The target was a CinA C-terminal domain-containing protein, possibly just one domain of it: MKELVGIAQQVAAQLMARKQTIAVAESSAGGLISASLLAVPGASAYYLGGAVVYTRDARRVLMDISDEGMKGFRSSSEPYAKLLAEQMRSRFGCDWGLSETGAAGPTGNRYGDAAGHSCMAVAGPASEVMTLETDSNDRFANMQVFAATALKLLLRKLEG

The starting binder was a nanobody: QVQLVESGGGLVQPGGSLRLSCAASGSNSDFSIMGWYRQAPGKQRELVAHIFPGDIEIYADSVKGRFTISRDNAKNTVYLQMNSLKPEDTAVYYCNENTKVRIVTDGKTREGTDSWGQGTQVTVSS

A model of the two together, with the target as the first chain:
């Protein structure tokens, strides 16, 4: 957690300086992205909300993404990561959406992705999508790496 | 291209300690995964430890609690502190730098790379 909060402090500093806001949708990261951003004092200045979109029900209920809206998508993919980030940004009317969707393990997912696979997306004034492979089946370590990587992806766009 | 140079291997008695170093030079990547692998004679190369962006550490079960990976970004160097060494730790240890990330910006894709050091021998023998 210390490492995650360290990255989140840098993200928070950038968002505060810009007077910009963020909403987060995360899956296999399990809420660690949001928890890291909230661990920084003054988080209400930039953090509007987040969702742990782990199940099909959460996708429908929390994200307002219907089964019809999922046609042509699959979870743990770059297009789905983009959809999640864009949906959060749109629903909150905020400057940035940040998302993560992957497979923390110890097994892979039904789509053939290995444990340690995750996709992250940044939506906002700058956009980027990314795929990471850790090659590890250590579930909690993977969750932490997924969160750290998503935060660093955002930080790079904020610093650039 | 990243160039990786390992050092710090040697002969040590069971229960002893060694510290391996891996100096990296060349291209930088914010998303590089640095790690140590090892290969014993007649065996396949196996993961020992990774250090990920954000300094998140992952260890093989066989070395948890005995080995510690760390990074000094100012020196662009990764270390492996090996304590309580056992004969089964005898192997050639390889440093690896991998950017197993795919990034898409404005429709342009950047693929990762994979670099290996020459290896350093660690021998644990009474």
């Amino acid at each position: 957690m210390k490492e995650l909060v360290g990255i989140a402090q840098q993200v928070a500093a950038q968002l505060m300086a810009r007077k910009q806001t963020i909403a987060v949708a995360e899956s296999s990261a399990g809420g660690l992205i949001s928890a890291s951003l909230l661990a920084v004092p003054g988080a209400s200045a930039y953090y509007l909300g987040g969702a742990v979109v782990y199940t099909r029900d959460a996708r429908r209920v929390l994200m307002d993404i219907s089964d019809e809206g999922m046609k042509g998508f699959r979870s743990s993919s770059e297009p789905y990561a983009k959809l999640l980030a864009e949906q959060m940004r749109s629903r909150f009317g905020c400057d940035w959406g940040l998302s993560e969707t992957g497979a923390a393990g110890p097994t892979g997912n039904r789509y053939g992705d290995a444990a340690g696979h995750s996709c992250m997306a940044v939506a906002g004034p700058a956009s980027e999508v990314m795929t990471l492979e850790t090659d590890s089946n250590d579930r909690f370590a993977n969750m932490q790496v997924f969160a750290a990587t998503a935060l660093k992806l955002l930080l790079r766009k904020l610093e650039g | 291209q990243v160039q990786l140079v390992e050092s710090g291997g040697g002969l040590v008695q069971p229960g002893g300690s060694l510290r391996l170093s891996c100096a990296a030079s060349g291209s930088n990547s914010d998303f590089s995964i640095m790690g140590w692998y090892r290969q014993a004679p007649g065996k396949q190369r196996e993961l020992v430890a990774h250090i990920f962006p954000g300094d998140i550490e992952i260890y093989a079960d066989s070395v948890k609690g005995r080995f510690t990976i760390s990074r000094d970004n100012a020196k662009n160097t990764v270390y492996l502190q090996m304590n309580s060494l056992k004969p089964e730790d005898t192997a050639v240890y390889y440093c690896n730098e991998n950017t197993k990330v795919r990034i898409v910006t404005d429709g342009k894709t950047r693929e990762g790379t994979d670099s290996w050091g020459q290896g350093t021998q660690v021998t644990v023998s009474s």

Numbering runs sequentially along each chain, with no antibody scheme. The binder's CDR3 loop lay along a target strand, Glu128 to Glu133, while CDR1 and CDR2 faced a helical surface from Ala141 to Arg156. CDR2 also reached the target loop around Thr134.

All structures and binding outcomes here were computed, and none was measured. Each round edited the parent, meaning the best design so far.

## Round 1: position 58

The edit was isoleucine 58 to alanine, in CDR2, where the isoleucine had rested against target Ser136 and Ala141. Predicted binding was judged equivalent to the parent's, and the edit was dropped. Alanine only grazed those residues, while binder His50 gained a hydrogen bond to the target's Thr134 backbone. Bulk at 58 seemed dispensable.

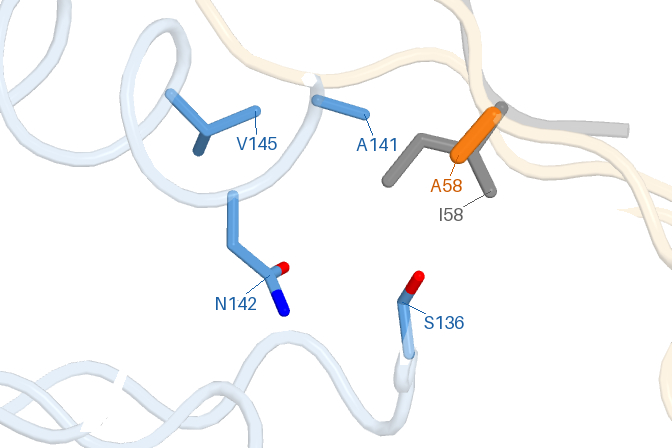
Isoleucine 58 to alanine near Ser136 and Ala141, with the old side chain gray, the new one orange and target residues blue. Dashes in these pictures mark polar contacts in a single prediction; some don't hold up in repeat predictions, and the text doesn't count them.

## Round 2: position 110

In CDR3, arginine 110 to glutamine replaced a positive charge lying close to another, target Arg156. The predicted affinity roughly equalled the parent's, so arginine stayed. Glutamine made little contact with Arg156, and the like-charge pairing had apparently cost little.

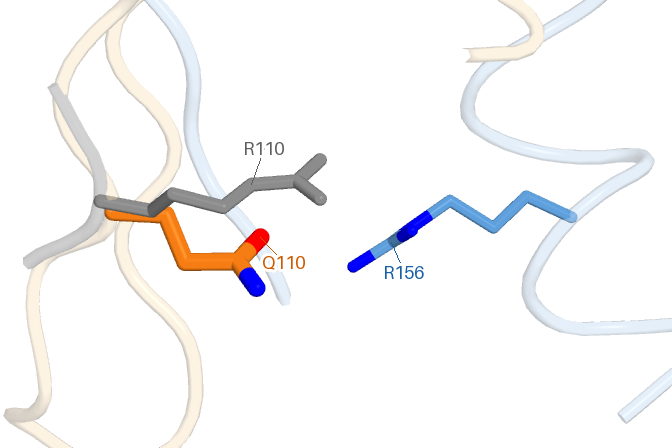
Arginine 110 to glutamine, with target Arg156.

## Round 3: positions 52, 100 and 104

Three edits came together: phenylalanine 52 to isoleucine, lysine 100 to asparagine and valine 104 to asparagine. Phe52 had packed against target Thr134 and Val145. Lys100 had formed a salt bridge with target Asp135 and a backbone hydrogen bond with Glu133, and Val104 had paired its backbone with target Val129.

Checked in silico, the set looked like a large downgrade and was discarded. No reliable bound structure emerged, so no single edit could be blamed.

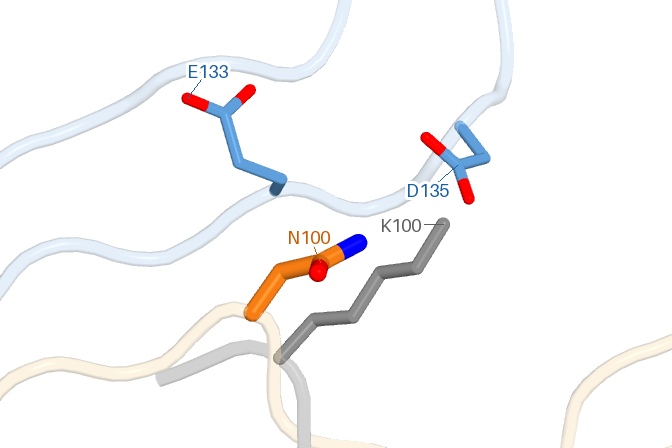
Lysine 100 to asparagine, with target Glu133 and Asp135.

## Round 4: position 52

Phenylalanine 52 to tyrosine added a hydroxyl to the CDR2 ring lying against target Thr134 and Val145. After this edit, the model suggested tighter binding, and the variant became the parent. Tyrosine kept both contacts and hydrogen-bonded to the Thr134 backbone. The gain probably came from adding a polar anchor without giving up ring packing.

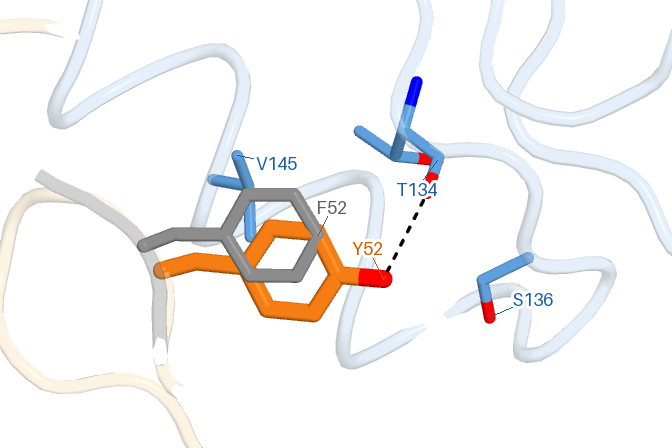
Phenylalanine 52 to tyrosine, with target Thr134, Ser136 and Val145.

## Round 5: position 52

Tyrosine 52 to glutamine replaced the ring that touched target Thr134 and Val145 and bonded to the Thr134 backbone. The binder was expected to grip more loosely than the parent, so tyrosine remained. Glutamine kept the same partners and the hydrogen bond, although binder Pro53 lost contact with target Lys152. A flexible amide perhaps filled the space less well than a rigid ring.

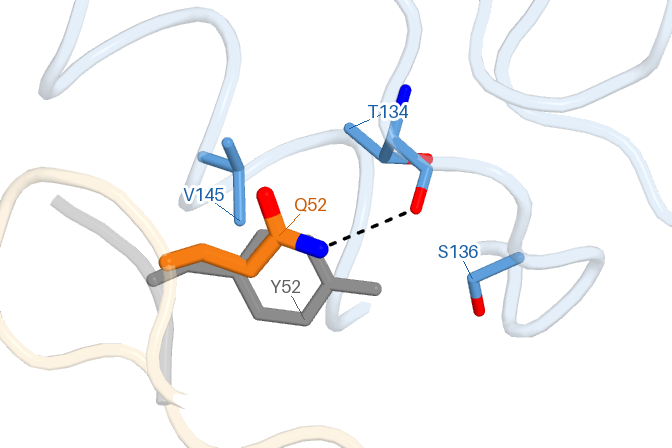
Tyrosine 52 to glutamine, with target Thr134, Ser136 and Val145.

## Round 6: position 31

The edit was phenylalanine 31 to arginine, in CDR1. The ring had nestled among target Met130, Thr149, Lys152, Leu153 and Arg156. The prediction was a severe impairment, and the edit was rejected.

Arginine gave up that packing for a salt bridge with target Glu159, and binder Tyr52 lost its hydrogen bond. A pocket of nonpolar side chains flanked by positive charges was probably a poor home for arginine.

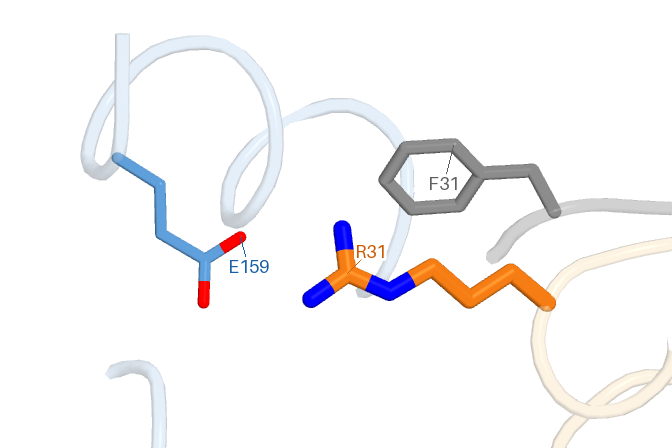
Phenylalanine 31 to arginine, with target Glu159 and the old binder laid onto the new pose.

## Round 7: positions 52, 53 and 101

This round combined tyrosine 52 to asparagine, proline 53 to aspartate and valine 101 to threonine. On the target, Tyr52 had held Thr134 and Val145, Pro53 had touched Lys152, and Val101 had touched Met130.

Predicted binding was judged far worse, and the parent stood. The variant could not be placed with confidence. All three edits made packing residues more polar, a plausible cause, but their effects could not be separated.

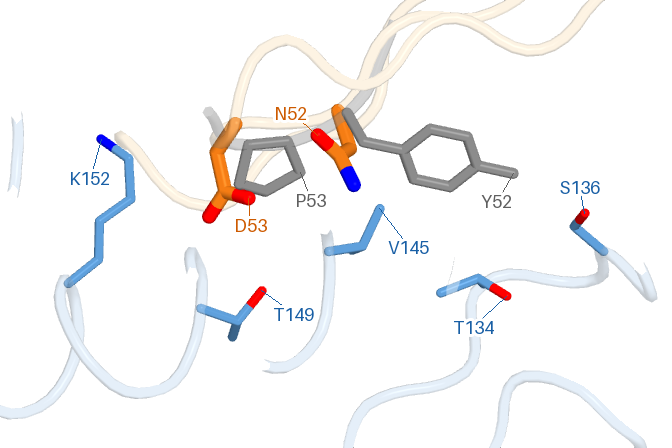
Proline 53 to aspartate and tyrosine 52 to asparagine, laid onto the earlier pose near target Thr134, Val145 and Lys152.

## Round 8: position 104

Valine 104 to aspartate altered a CDR3 residue that packed against target Val129 and paired with its backbone. The computed affinity about matched the parent's, and valine was retained. Aspartate preserved both interactions, and binder Asp106 gained a hydrogen bond to target Ser127. The position likely worked mainly through its backbone.

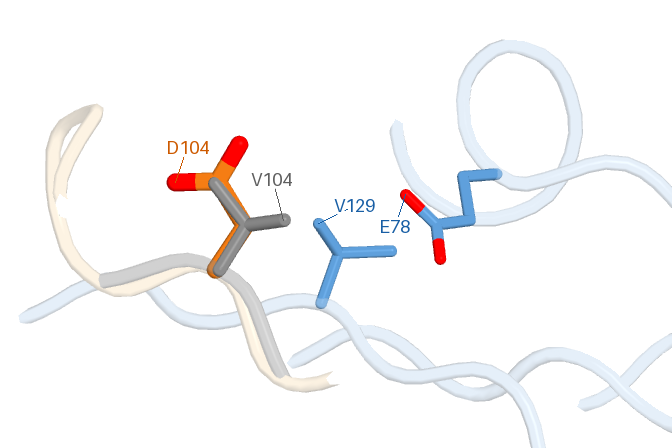
Valine 104 to aspartate, with target Glu78 and Val129.

## Round 9: position 56

Isoleucine 56 to leucine moved a branch point in a CDR2 side chain touching target Ala141, Gln144 and Val145. In silico, this looked like a downgrade, so it was set aside. Leucine kept Gln144 and Val145 but exchanged Ala141 for target Glu3. With size and hydrophobicity essentially unchanged, shape was the likely difference.

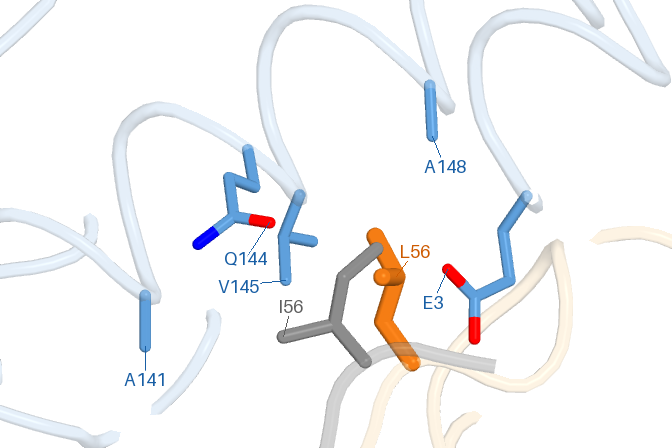
Isoleucine 56 to leucine, with target Glu3, Ala141, Gln144 and Val145.

## Round 10: positions 30, 102 and 103

The edits were aspartate 30 to tyrosine, arginine 102 to lysine and isoleucine 103 to threonine. In the parent, Asp30 only brushed target Lys152. Arg102 formed a salt bridge with target Glu78 and a backbone bond with Thr131, while Ile103 lay against target Glu128 and Met130.

After these edits, the binder was predicted to bind much as before, and none was kept. Tyr30 packed against Lys152 and Arg156 and bonded to the Lys152 backbone. Lys102 preserved both of arginine's interactions, and Thr103 retained only Met130. Gains and losses may have cancelled.

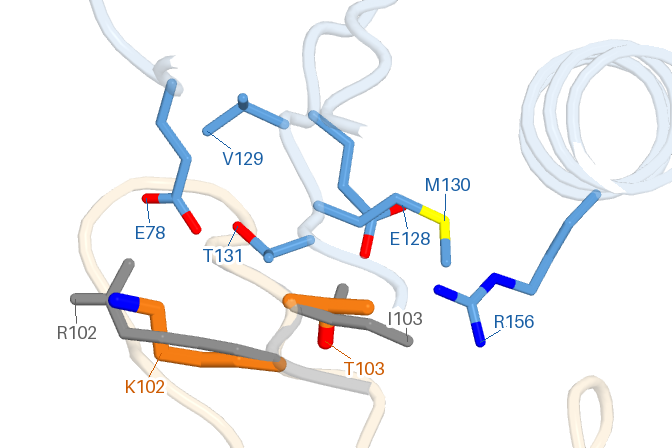
Isoleucine 103 to threonine and arginine 102 to lysine, with target Glu78, Glu128, Met130 and Thr131.

## Round 11: positions 31, 54 and 104

Phenylalanine 31 to histidine came with glycine 54 to leucine and valine 104 to isoleucine. Phe31 had filled the pocket by target Met130 and Leu153, and Val104 had paired with target Val129. Gly54 had skimmed target Glu3, Ile7, Ala148 and Lys152.

The expected grip was far looser than the parent's, and the set was abandoned. No trustworthy pose was found. A more polar ring at 31 or crowding at 54 could have contributed, but neither was isolated.

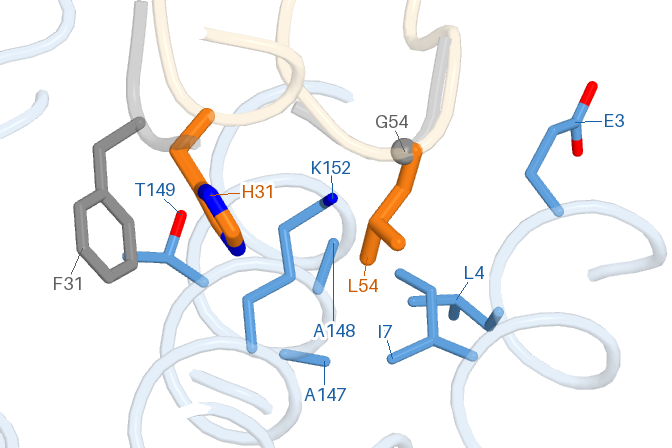
Glycine 54 to leucine and phenylalanine 31 to histidine, laid onto the earlier pose near target Glu3, Ile7, Ala148 and Lys152.

## Round 12: position 54

Glycine 54 to arginine put a long side chain where CDR2 had lightly touched target Glu3, Ile7, Ala148 and Lys152. The model indicated a probable impairment, so glycine stayed.

Arginine merely grazed Glu3. Binder Tyr52 left target Thr134 and bonded to Thr149 instead, while binder Asp55 came close to the like-charged Glu3. The loop had apparently shifted, suggesting that it needed glycine's small size or backbone freedom.

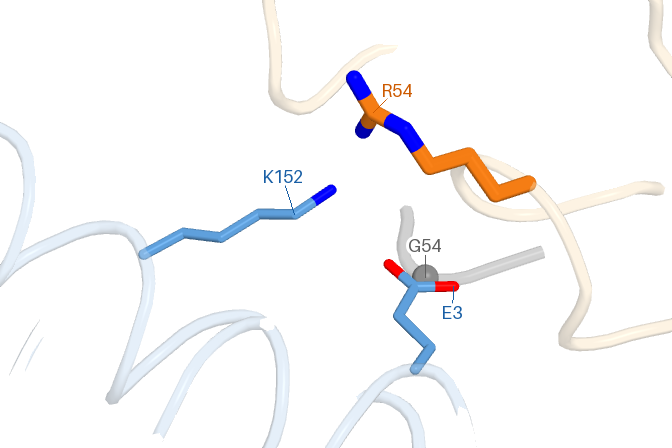
Glycine 54 to arginine, with target Glu3 and Lys152 and the old binder laid onto the new pose.

## Round 13: position 53

The edit was proline 53 to valine, at a CDR2 residue resting on target Lys152. Computed binding was judged better, making this variant the parent. Valine kept Lys152 and also reached target Ala148. Its branched, nonpolar side chain probably covered the helix more fully.

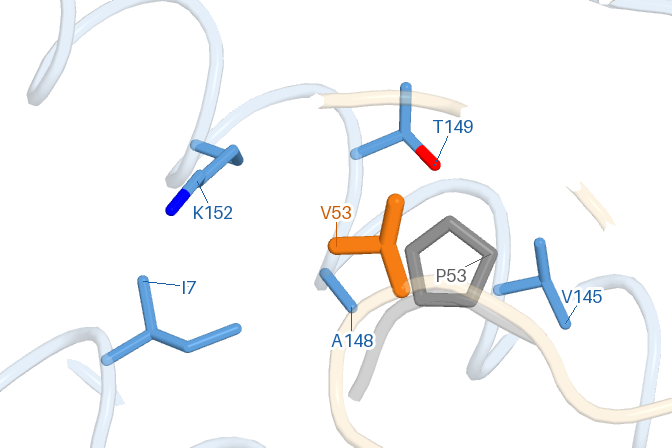
Proline 53 to valine, with target Ala148, Thr149 and Lys152.

## Round 14: position 55

Aspartate 55 to asparagine neutralized a CDR2 residue that had scarcely met target Glu3. The predicted affinity was level with the parent's, and the edit was not adopted. Asparagine packed against Glu3, but this contact, and any relief of repulsion, seemed to matter little.

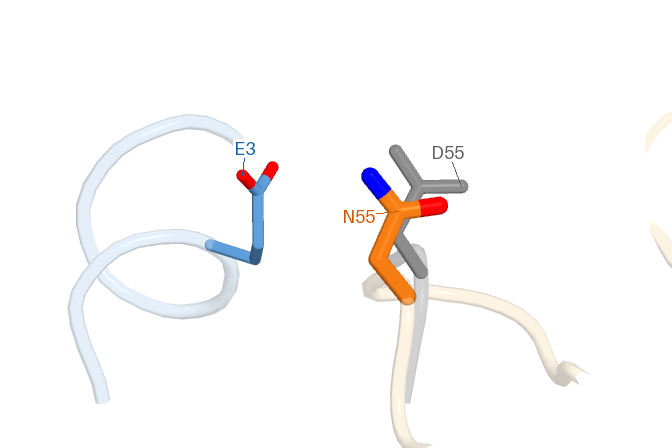
Aspartate 55 to asparagine, with target Glu3.

## Round 15: positions 30, 58 and 101

This round joined aspartate 30 to glutamate, isoleucine 58 to threonine and valine 101 to isoleucine. On the target, Asp30 had touched Lys152, Ile58 had touched Ala141, and Val101 had touched Met130 and Leu132.

Checked in silico, the combination looked like an upgrade, and all three edits were carried forward. Glu30 formed a salt bridge with target Arg156, Thr58 met target Asp138, and Ile101 kept only Met130. Glutamate's longer reach was an appealing explanation, but no edit was tested alone.

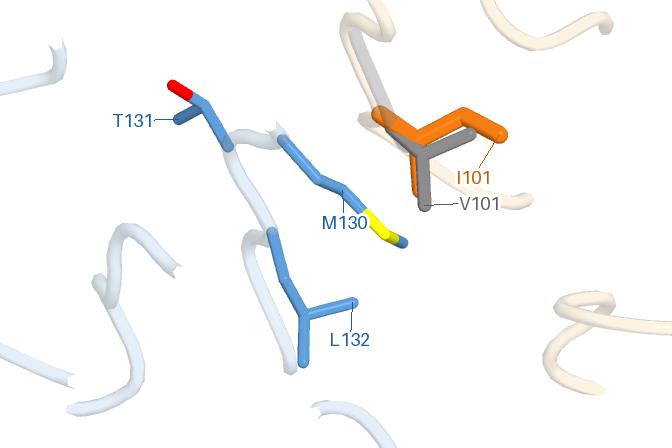
Valine 101 to isoleucine, with target Met130, Thr131 and Leu132.

## Round 16: positions 52, 58 and 100

The edits were tyrosine 52 to phenylalanine, threonine 58 to isoleucine and lysine 100 to threonine. Tyr52 had bonded to the target's Thr134 backbone, Thr58 had touched target Asp138, and Lys100 had held target Glu133 and Asp135.

After these edits, the binder was predicted to bind far more loosely, and the parent was kept. Phe52 still packed but lacked the hydrogen bond, and Ile58 returned to target Ser136 and Ala141. Thr100 lost both the salt bridge and the backbone pairing. Undoing round 4 likely explained part of the decline, and the losses at 100 may have added to it.

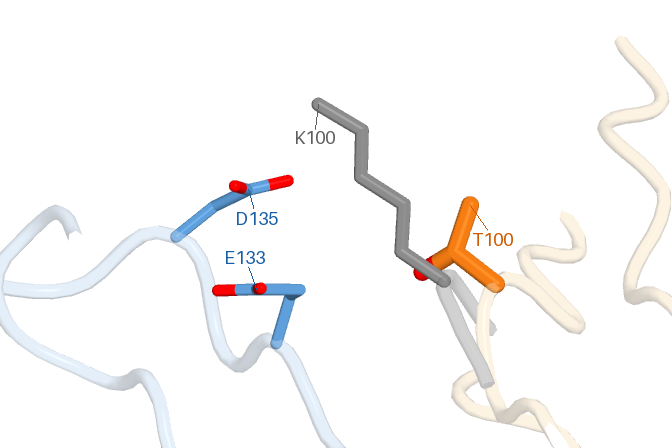
Lysine 100 to threonine, with target Glu133 and Asp135.

## The design and its target

The best design overall came from round 15: QVQLVESGGGLVQPGGSLRLSCAASGSNSEFSIMGWYRQAPGKQRELVAHIYVGDIETYADSVKGRFTISRDNAKNTVYLQMNSLKPEDTAVYYCNENTKIRIVTDGKTREGTDSWGQGTQVTVSS

It differed from the start at Glu30, Tyr52, Val53, Thr58 and Ile101. Its modelled interface was confident, and its predicted binding was far better.

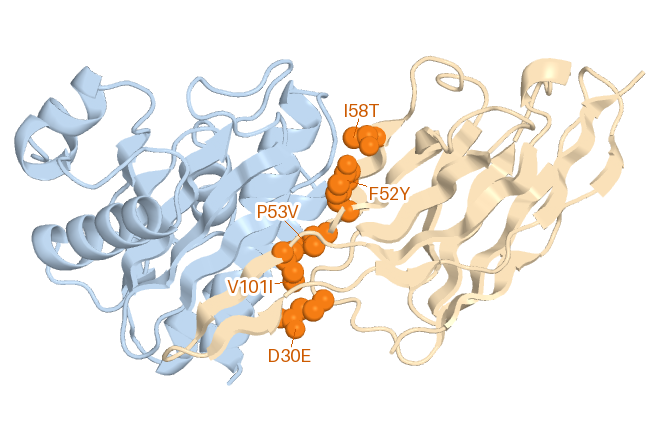
The final complex, with the target pale blue, the binder pale orange and side chains that differ from the start as orange spheres.

Against the target's helical face, the predictions favored well-fitted nonpolar side chains on the binder: Phe31 in the pocket by Met130 and Leu153, Val53 against Ala148, and Ile56 against Val145. Position 52 did best with a ring that also hydrogen-bonded to the target's Thr134 backbone.

Along the target strand, the favored design paired its backbone through residues 100, 102 and 104. Its Lys100, Arg102 and Glu30 met opposite charges at target Asp135, Glu78 and Arg156, although the separate worth of these salt bridges remained unknown. Binder positions 55, 58, 104 and 110 tolerated the single edits tried.

The predictions argued against arginine at 31 or 54, glutamine at 52 and leucine at 56. Above all, they favored keeping the aromatic packing at 31 and 52, which neither a new salt bridge nor a retained hydrogen bond appeared to replace.